The site on this target, a DUF1902 domain-containing protein from Kribbella, asks a binder to cover two chemically different surfaces. One is a helix bearing the largely nonpolar Ala44, Ile47, Cys51, Leu54 and Ala55. The other is a strand that offers backbone hydrogen bonds and mixes valines with the charged Lys4 and Arg6.

I correct the order here so that the sequences can be read alongside the variants.

Target sequence: MKLKVRVVHYRCQGRDCWYADIDDADDRQPDDPFWFADGCRTQAEAITAACTQLAVLDQAVAAGTHPRRISETQSRTAAA

Starting nanobody (VHH): EVQLVESGGGLVQPGRSLTLSCAASGFTYRIIFMGWYRQAPGKQRELVAAIVGSSINYADSVKGRFTISRDNAKNSIYLQMNSLRPEDTALYYCALSRKEDEDGGLYLDMYWGQGTQVTVSS

Predicted complex (target, then binder):
């Protein structure tokens, strides 16, 4: 399994917003990633949040644990 | 393929300083994220310091004591660690991400070093 971060810029209510998620590069499910953060104010904030979480997930994958998708955990992480 | 090699770890007394180095080779252009992480036994790996574009971020526990820097000519990243404490004891990892512009957004590949041990004890 190869994890990849995706960062998307969009406009909401007249301002710039940034979204990031972590998914399996070989089996992308854009609506059901392993983790996401939405509503970040800058690209750097979104990248930092994603790279912080990616360290946790990469370590779990290296240990043989399969990450759960957000639909499987019934919880989501949103960026502040 | 990117390769990262950390160095500079060791055993030091509290209050002393260390400088960690991370040499990057391979595809080192288009880097957007460069960071130092650490992992103490029984804990999750945590981000200690990062350079993201022109922004620099530090974990609260190291602000004022640690400084991240880079030397683009040498493709190297440094972590200057001052006023070391026993709770800074951990395996320290260098990481970077290249950006890939694709449909629908920016994609990042994360690359990791093997880690260098820092032990702070009396």
């Amino acid at each position: 399994m190869k994890l990849k971060v995706r960062v998307v810029h969009y406009r909401c209510q007249g301002r710039d917003c940034w979204y990031a998620d972590i998914d399996d590069a070989d089996d992308r499910q854009p609506d059901d990633p392993f983790w996401f953060a939405d509503g970040c104010r800058t690209q750097a904030e979104a990248i930092t949040a994603a790279c912080t979480q990616l360290a946790v997930l990469d370590q779990a994958v290296a240990a043989g644990t399969h990450p759960r998708r957000i639909s499987e955990t019934q919880s989501r992480t949103a960026a502040a | 393929e990117v390769q990262l090699v950390e160095s500079g770890g060791g055993l030091v007394q509290p209050g002393r300083s260390l400088t960690l180095s991370c040499a990057a080779s391979g595809f080192t252009y288009r880097i957007i994220f460069m960071g130092w992480y650490r992992q103490a036994p029984g804990k999750q790996r945590e981000l200690v310091a990062a350079i993201v574009g022109s922004s620099i971020n530090y974990a609260d526990s190291v602000k004022g004591r640690f400084t991240i820097s880079r030397d683009n000519a040498k493709n190297s990243i440094y972590l200057q660690m001052n006023s070391l404490r026993p709770e800074d004891t951990a395996l320290y990892y260098c990481a970077l991400s290249r950006k890939e512009d694709e449909d629908g957004g920016l994609y990042l590949d994360m690359y990791w070093g093997q880690g260098t041990q820092v032990t702070v004890s009396s």

All structures and changes in binding were computed, not measured. Residues are numbered sequentially along each chain, not by an antibody scheme. Each variant was made from the best design so far, called the template.

## Variant 1: F33L

With F33L in CDR1, predicted binding improved greatly over the starting design. Phe33 had rested against the target's Ile47 and Cys51, whereas Leu33 touched only Cys51 in this model. In the binder's framework, Tyr37 traded a hydrogen bond for contact with target Thr52, and Arg45 gained a hydrogen bond to the backbone of target Ala55. The smaller side chain may have let the helix settle more comfortably. This variant became the template.

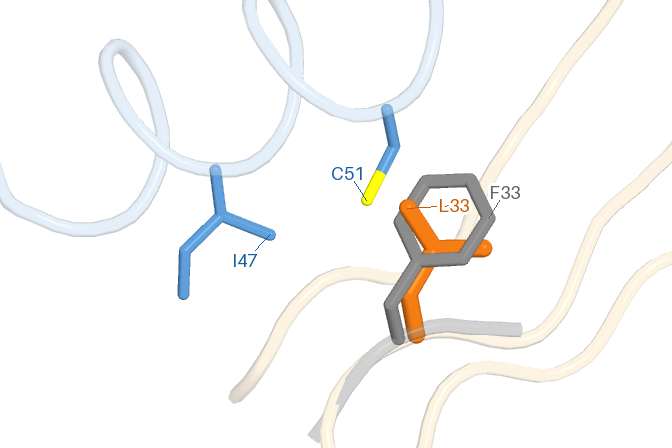
F33L is shown with the old side chain in gray, the new one in orange, and target Ile47 and Cys51 in blue. Here and below, any dashes link polar atoms that lie close in one sampled model; the discussion ignores those that don't recur across predictions.

## Variant 2: L33Y

L33Y was predicted to make the binder far inferior to the template. Tyr33 met target Ile47 and Cys51, as phenylalanine had, and the binder's Arg45 lost its new hydrogen bond and its contact with target Gln59. An aromatic ring seemed to restore much of the starting arrangement, so Leu33 was kept.

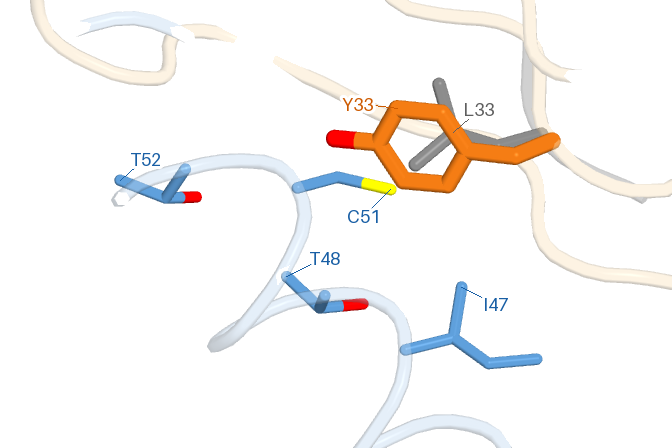
L33Y is shown with target Ile47, Thr48, Cys51 and Thr52.

## Variant 3: L33W

Carrying L33W, the binder formed a much weaker modelled interaction than the template. It could not be placed reliably on the target, leaving no contacts to compare. The result fitted the inference that aromatic bulk was unwelcome beside target Cys51, and the mutation was dropped.

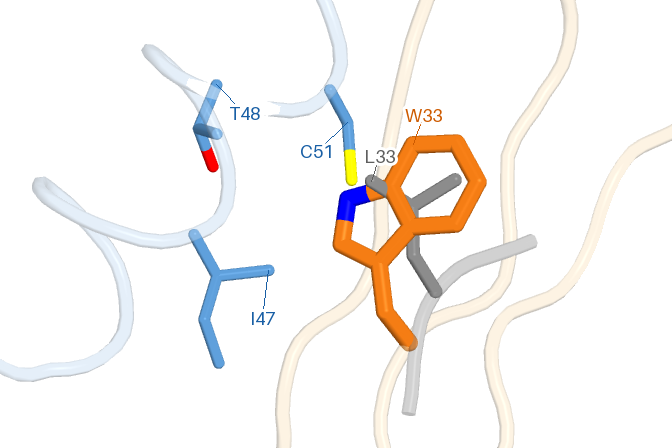
L33W is shown with target Ile47, Thr48 and Cys51.

## Variant 4: D101E and M110T

Upon the CDR3 mutations D101E and M110T, the complex was predicted to form more readily. Neither acid at position 101 touched the target consistently. Met110 had reached target Cys51 and Leu54, while the shorter Thr110 kept only Leu54, and the binder's Arg45 lost its hydrogen bond. These contacts did not explain the gain, and neither mutation could be credited alone. Both entered the template.

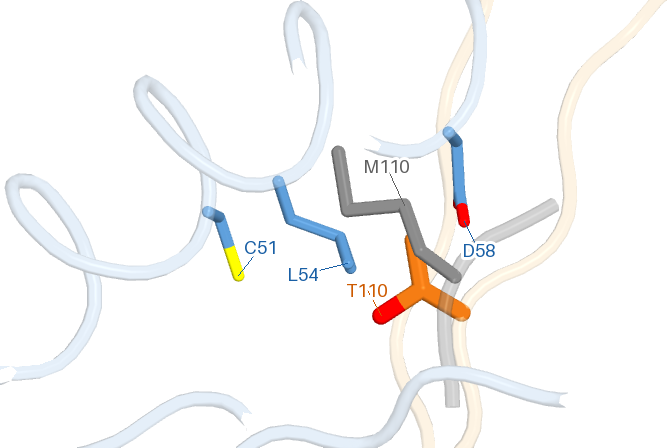
M110T is shown with target Cys51, Leu54 and Asp58.

## Variant 5: N57S

Once N57S was made in CDR2, the computed interaction was essentially preserved. Asn57 had lain against target Thr48 and hydrogen-bonded to it, whereas the shorter serine only grazed it. The bond may have been worth little because water can satisfy the same polar groups. The template kept Asn57.

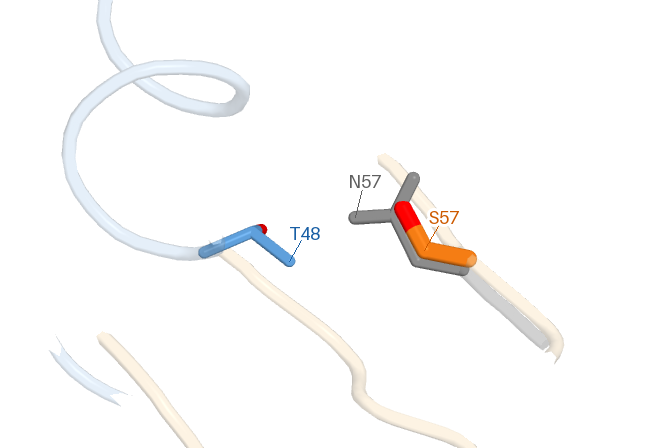
N57S is shown with target Thr48.

## Variant 6: L106T and L108Q

With L106T and L108Q in CDR3, predicted binding deteriorated sharply, and no dependable model of the complex emerged. In the template, the backbones of Leu106 and Leu108 paired with target Val7 and Val5, respectively, while their side chains covered those valines and target Ile47. Polar replacements probably sheltered this pairing poorly, though their separate effects were unresolved. Both leucines were retained.

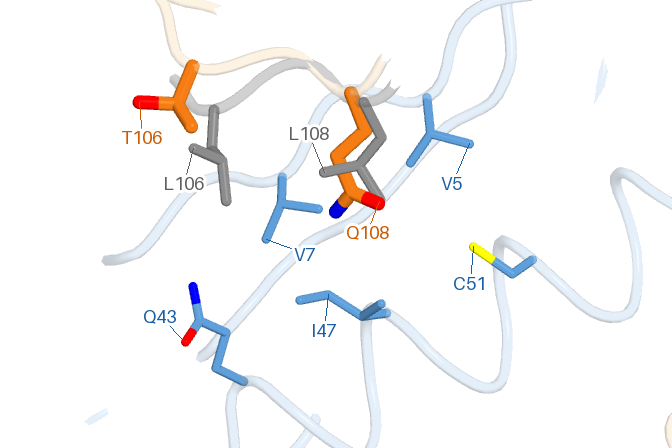
L106T and L108Q are shown with target Val5, Val7, Gln43, Ile47 and Cys51.

## Variant 7: V52L

In predicted binding, the CDR2 mutation V52L left the binder far below the template. Leucine touched target Ala44 and Ile47 just as valine had, but the binder's Asn57 lost target Thr48 and its Tyr37 lost target Thr52. Since the Asn57 hydrogen bond had been dispensable in variant 5, crowding against the helix was the likelier cause. Val52 stayed.

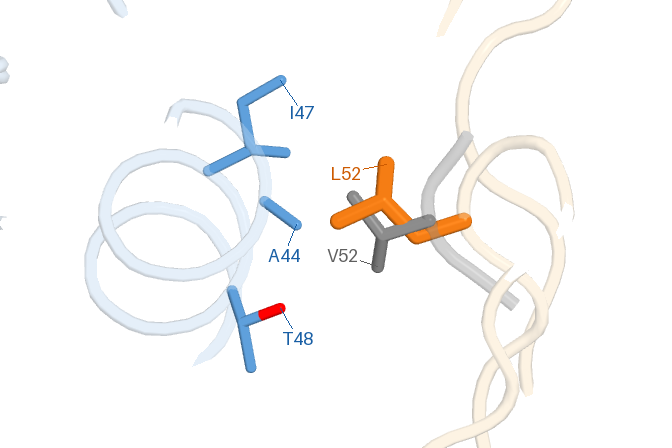
V52L is shown with target Ala44, Ile47 and Thr48.

## Variant 8: Y29L and T110M

Carrying Y29L in CDR1 and T110M in CDR3, the binder roughly matched the template in computed binding. Position 29 made no lasting contact in either form. Met110 regained target Cys51, and the binder's Arg45 recovered its hydrogen bond, without net benefit. This cautioned against crediting the gain in variant 4 to threonine alone. Neither mutation was adopted.

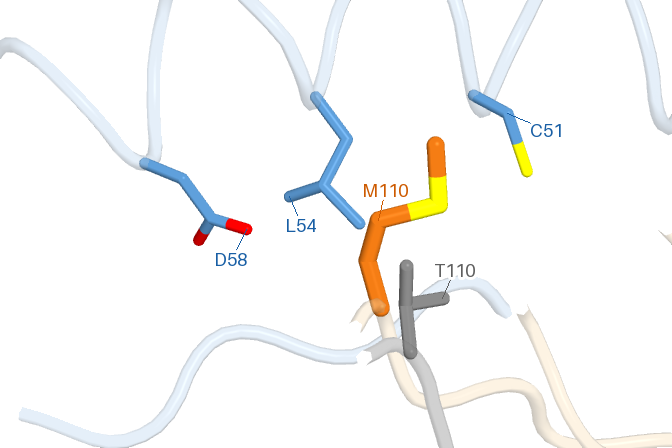
T110M is shown with target Cys51, Leu54 and Asp58.

## Variant 9: G105V

Upon G105V in CDR3, the complex was expected to form more readily. Gly105 had only brushed target Val7, whereas Val105 lay against target Arg6 and Val8. The binder's Arg45 and Tyr93 also gained hydrogen bonds to target Ala55 and Gln59, respectively. Valine adds nonpolar surface and favors an extended backbone, which plausibly supported the adjacent strand pairing. This variant became the template.

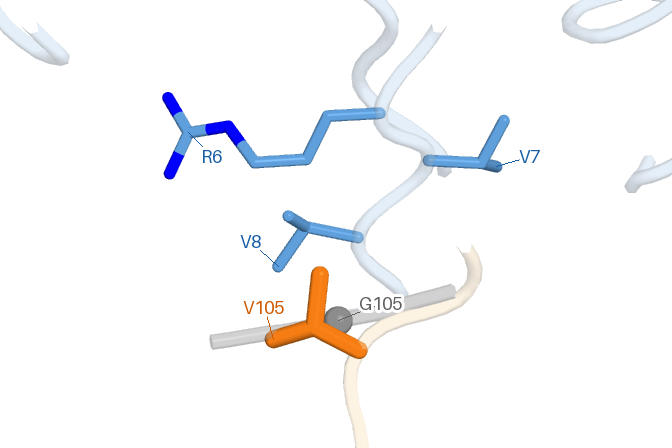
G105V is shown with target Arg6, Val7 and Val8.

## Variant 10: V105I

Once V105I was made, the predicted interaction remained about as strong as the template's. Isoleucine covered the same target residues, Arg6 and Val8, and the binder's Asp109 added a salt bridge to target Lys2. Either beta-branched side chain appeared sufficient, and Val105 was kept.

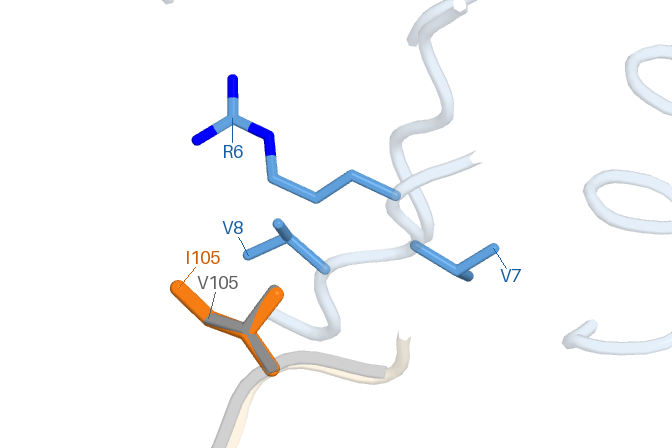
V105I is shown with target Arg6, Val7 and Val8.

## Variant 11: V52M and L108W

With V52M and L108W, predicted binding fell steeply, and the binder's position on the target became uncertain. Val52 and Leu108 had both touched target Ile47, so enlarging them may have overfilled the space around it. Either mutation could have been responsible, and both were discarded.

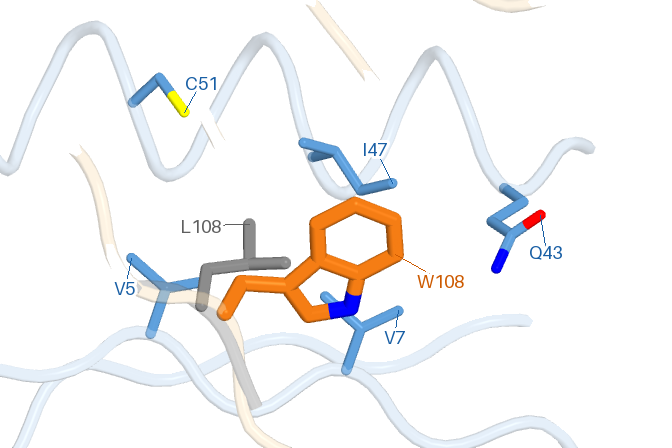
L108W is shown with target Val5, Val7, Gln43, Ile47 and Cys51.

## Variant 12: L106M

L106M put the binder on par with the template in modelled binding. Like leucine, methionine paired its backbone with target Val7 and rested against that residue. A flexible nonpolar side chain of similar size apparently served equally well. The template was unchanged.

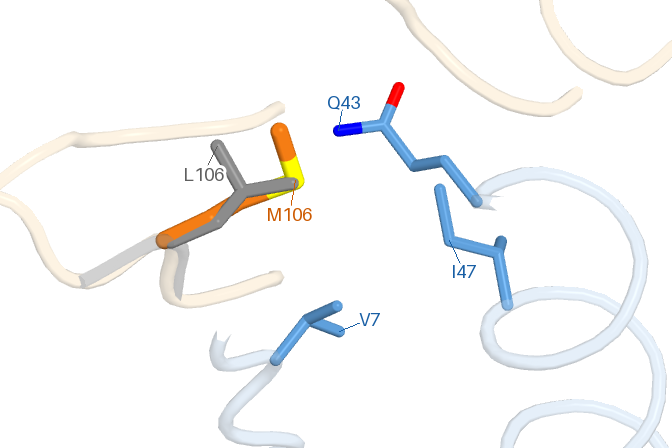
L106M is shown with target Val7, Gln43 and Ile47.

## Variant 13: L106F

Carrying L106F, the binder formed a weaker predicted interaction than the template. Phe106 kept the pairing with target Val7 and additionally reached target Gln43 and Ile47, while the binder's Tyr107 lost contact with target Lys4. The rigid ring may have fitted awkwardly between strand and helix despite touching more of them. Leu106 was retained.

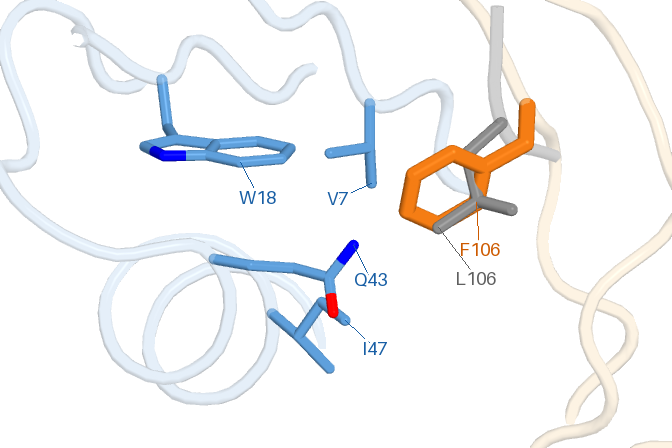
L106F is shown with target Val7, Trp18, Gln43 and Ile47.

## Variant 14: K99A and E102Y

Upon K99A and E102Y in CDR3, the complex was predicted to form about as readily as before. Neither position engaged the target steadily before or after mutation, which suggested that these charges contributed little to the interface. The pair was not carried forward.

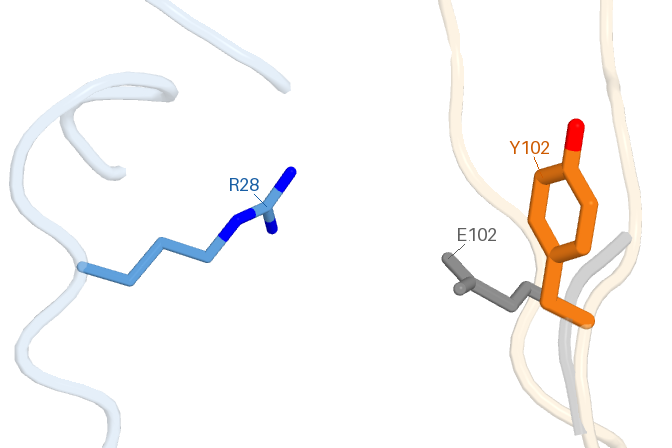
E102Y is shown with target Arg28.

## Variant 15: V52Y and L106H

Once V52Y and L106H were made, the computed interaction was severely undermined, and no trustworthy bound arrangement was found. Tyrosine was probably too large for valine's place against target Ala44 and Ile47, while histidine put a polar ring where leucine had covered target Val7. Their effects could not be separated, and neither was kept.

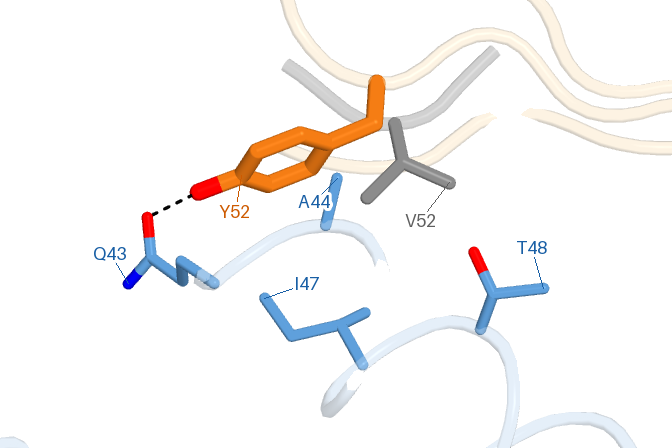
V52Y is shown with target Gln43, Ala44, Ile47 and Thr48.

## Variant 16: S55F and T110F

With S55F in CDR2 and T110F in CDR3, predicted binding deteriorated greatly. Phe55 pressed against target Ala44, which serine had scarcely reached, and Phe110 touched target Cys51 as well as Leu54. However, the binder's Tyr37 lost target Cys51, and its Arg45 and Tyr93 lost their hydrogen bonds. One or both rings may have displaced the framework from the helix, and the template stood.

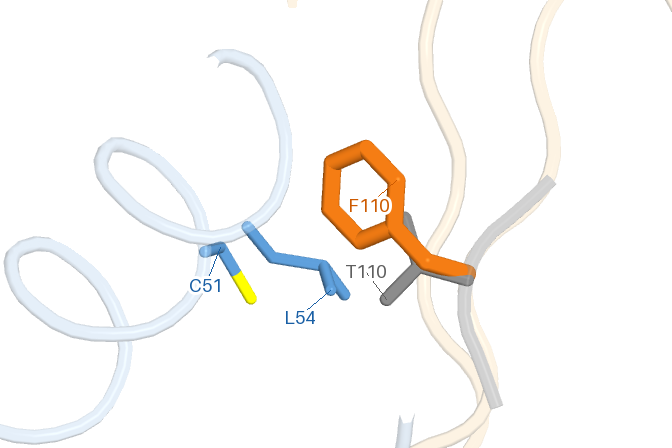
T110F is shown with target Cys51 and Leu54.

## Variant 17: V105G and D109S

The CDR3 mutations V105G and D109S were predicted to make the binder inferior to the template. Glycine gave up target Arg6 and Val8, and serine lost the salt bridge to target Lys4. New salt bridges from the binder's Glu100 and Glu102 to target Lys4 and Arg28 did not compensate. Undoing G105V could by itself explain the decline, so the value of Asp109 remained uncertain. Neither mutation was adopted.

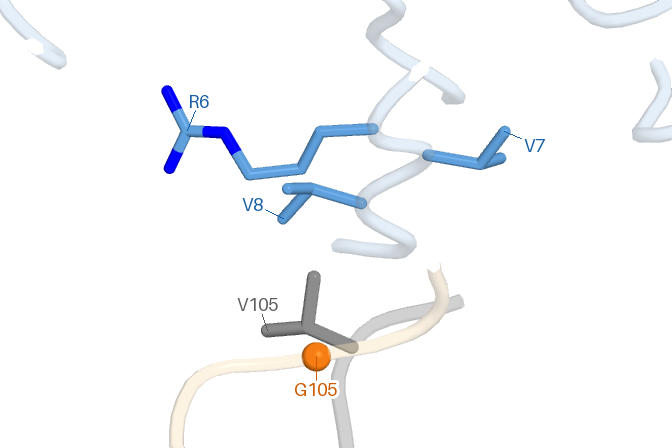
V105G is shown with target Arg6, Val7 and Val8.

## Final design

Variant 9 was the best overall. It carried F33L, D101E, M110T and G105V, and its predicted binding was far better than that of the starting design, with a confidently modelled interface.

Final sequence: EVQLVESGGGLVQPGRSLTLSCAASGFTYRIILMGWYRQAPGKQRELVAAIVGSSINYADSVKGRFTISRDNAKNSIYLQMNSLRPEDTALYYCALSRKEEEDGVLYLDTYWGQGTQVTVSS

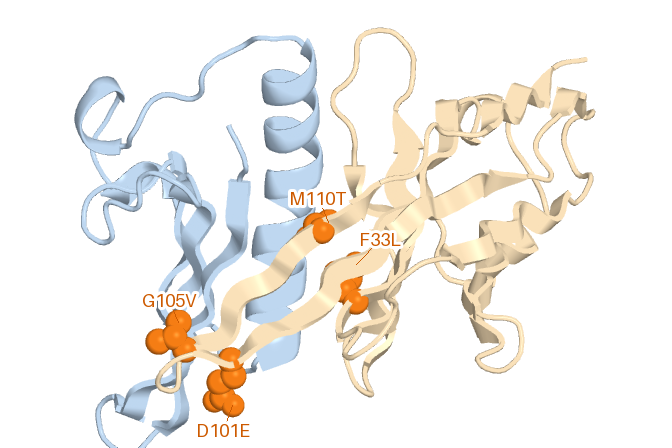
The final complex is shown with the target in pale blue, the binder in pale orange, and side chains that differ from the start as orange spheres.

## What the predictions favor

Against the target helix, the predictions favor compact aliphatic side chains on the binder: leucine at 33 and valine at 52. The binder's framework residues Tyr37, Arg45 and Trp112 covered the helix farther along, although they were never varied.

Along the target strand, the predictions favor backbone pairing through binder positions 106 and 108, with valine or isoleucine at 105 and leucine or methionine at 106. Leucine is the supported choice at 108, though it was only changed alongside other mutations. The binder's Asp109 complemented target Lys4, but its contribution was not isolated.

The features to avoid are aromatic rings at 33 and 106, extra bulk at 52, and glycine at 105. Paired mutations also cautioned against polar residues at 106 and 108, tryptophan at 108, and phenylalanines at 55 and 110.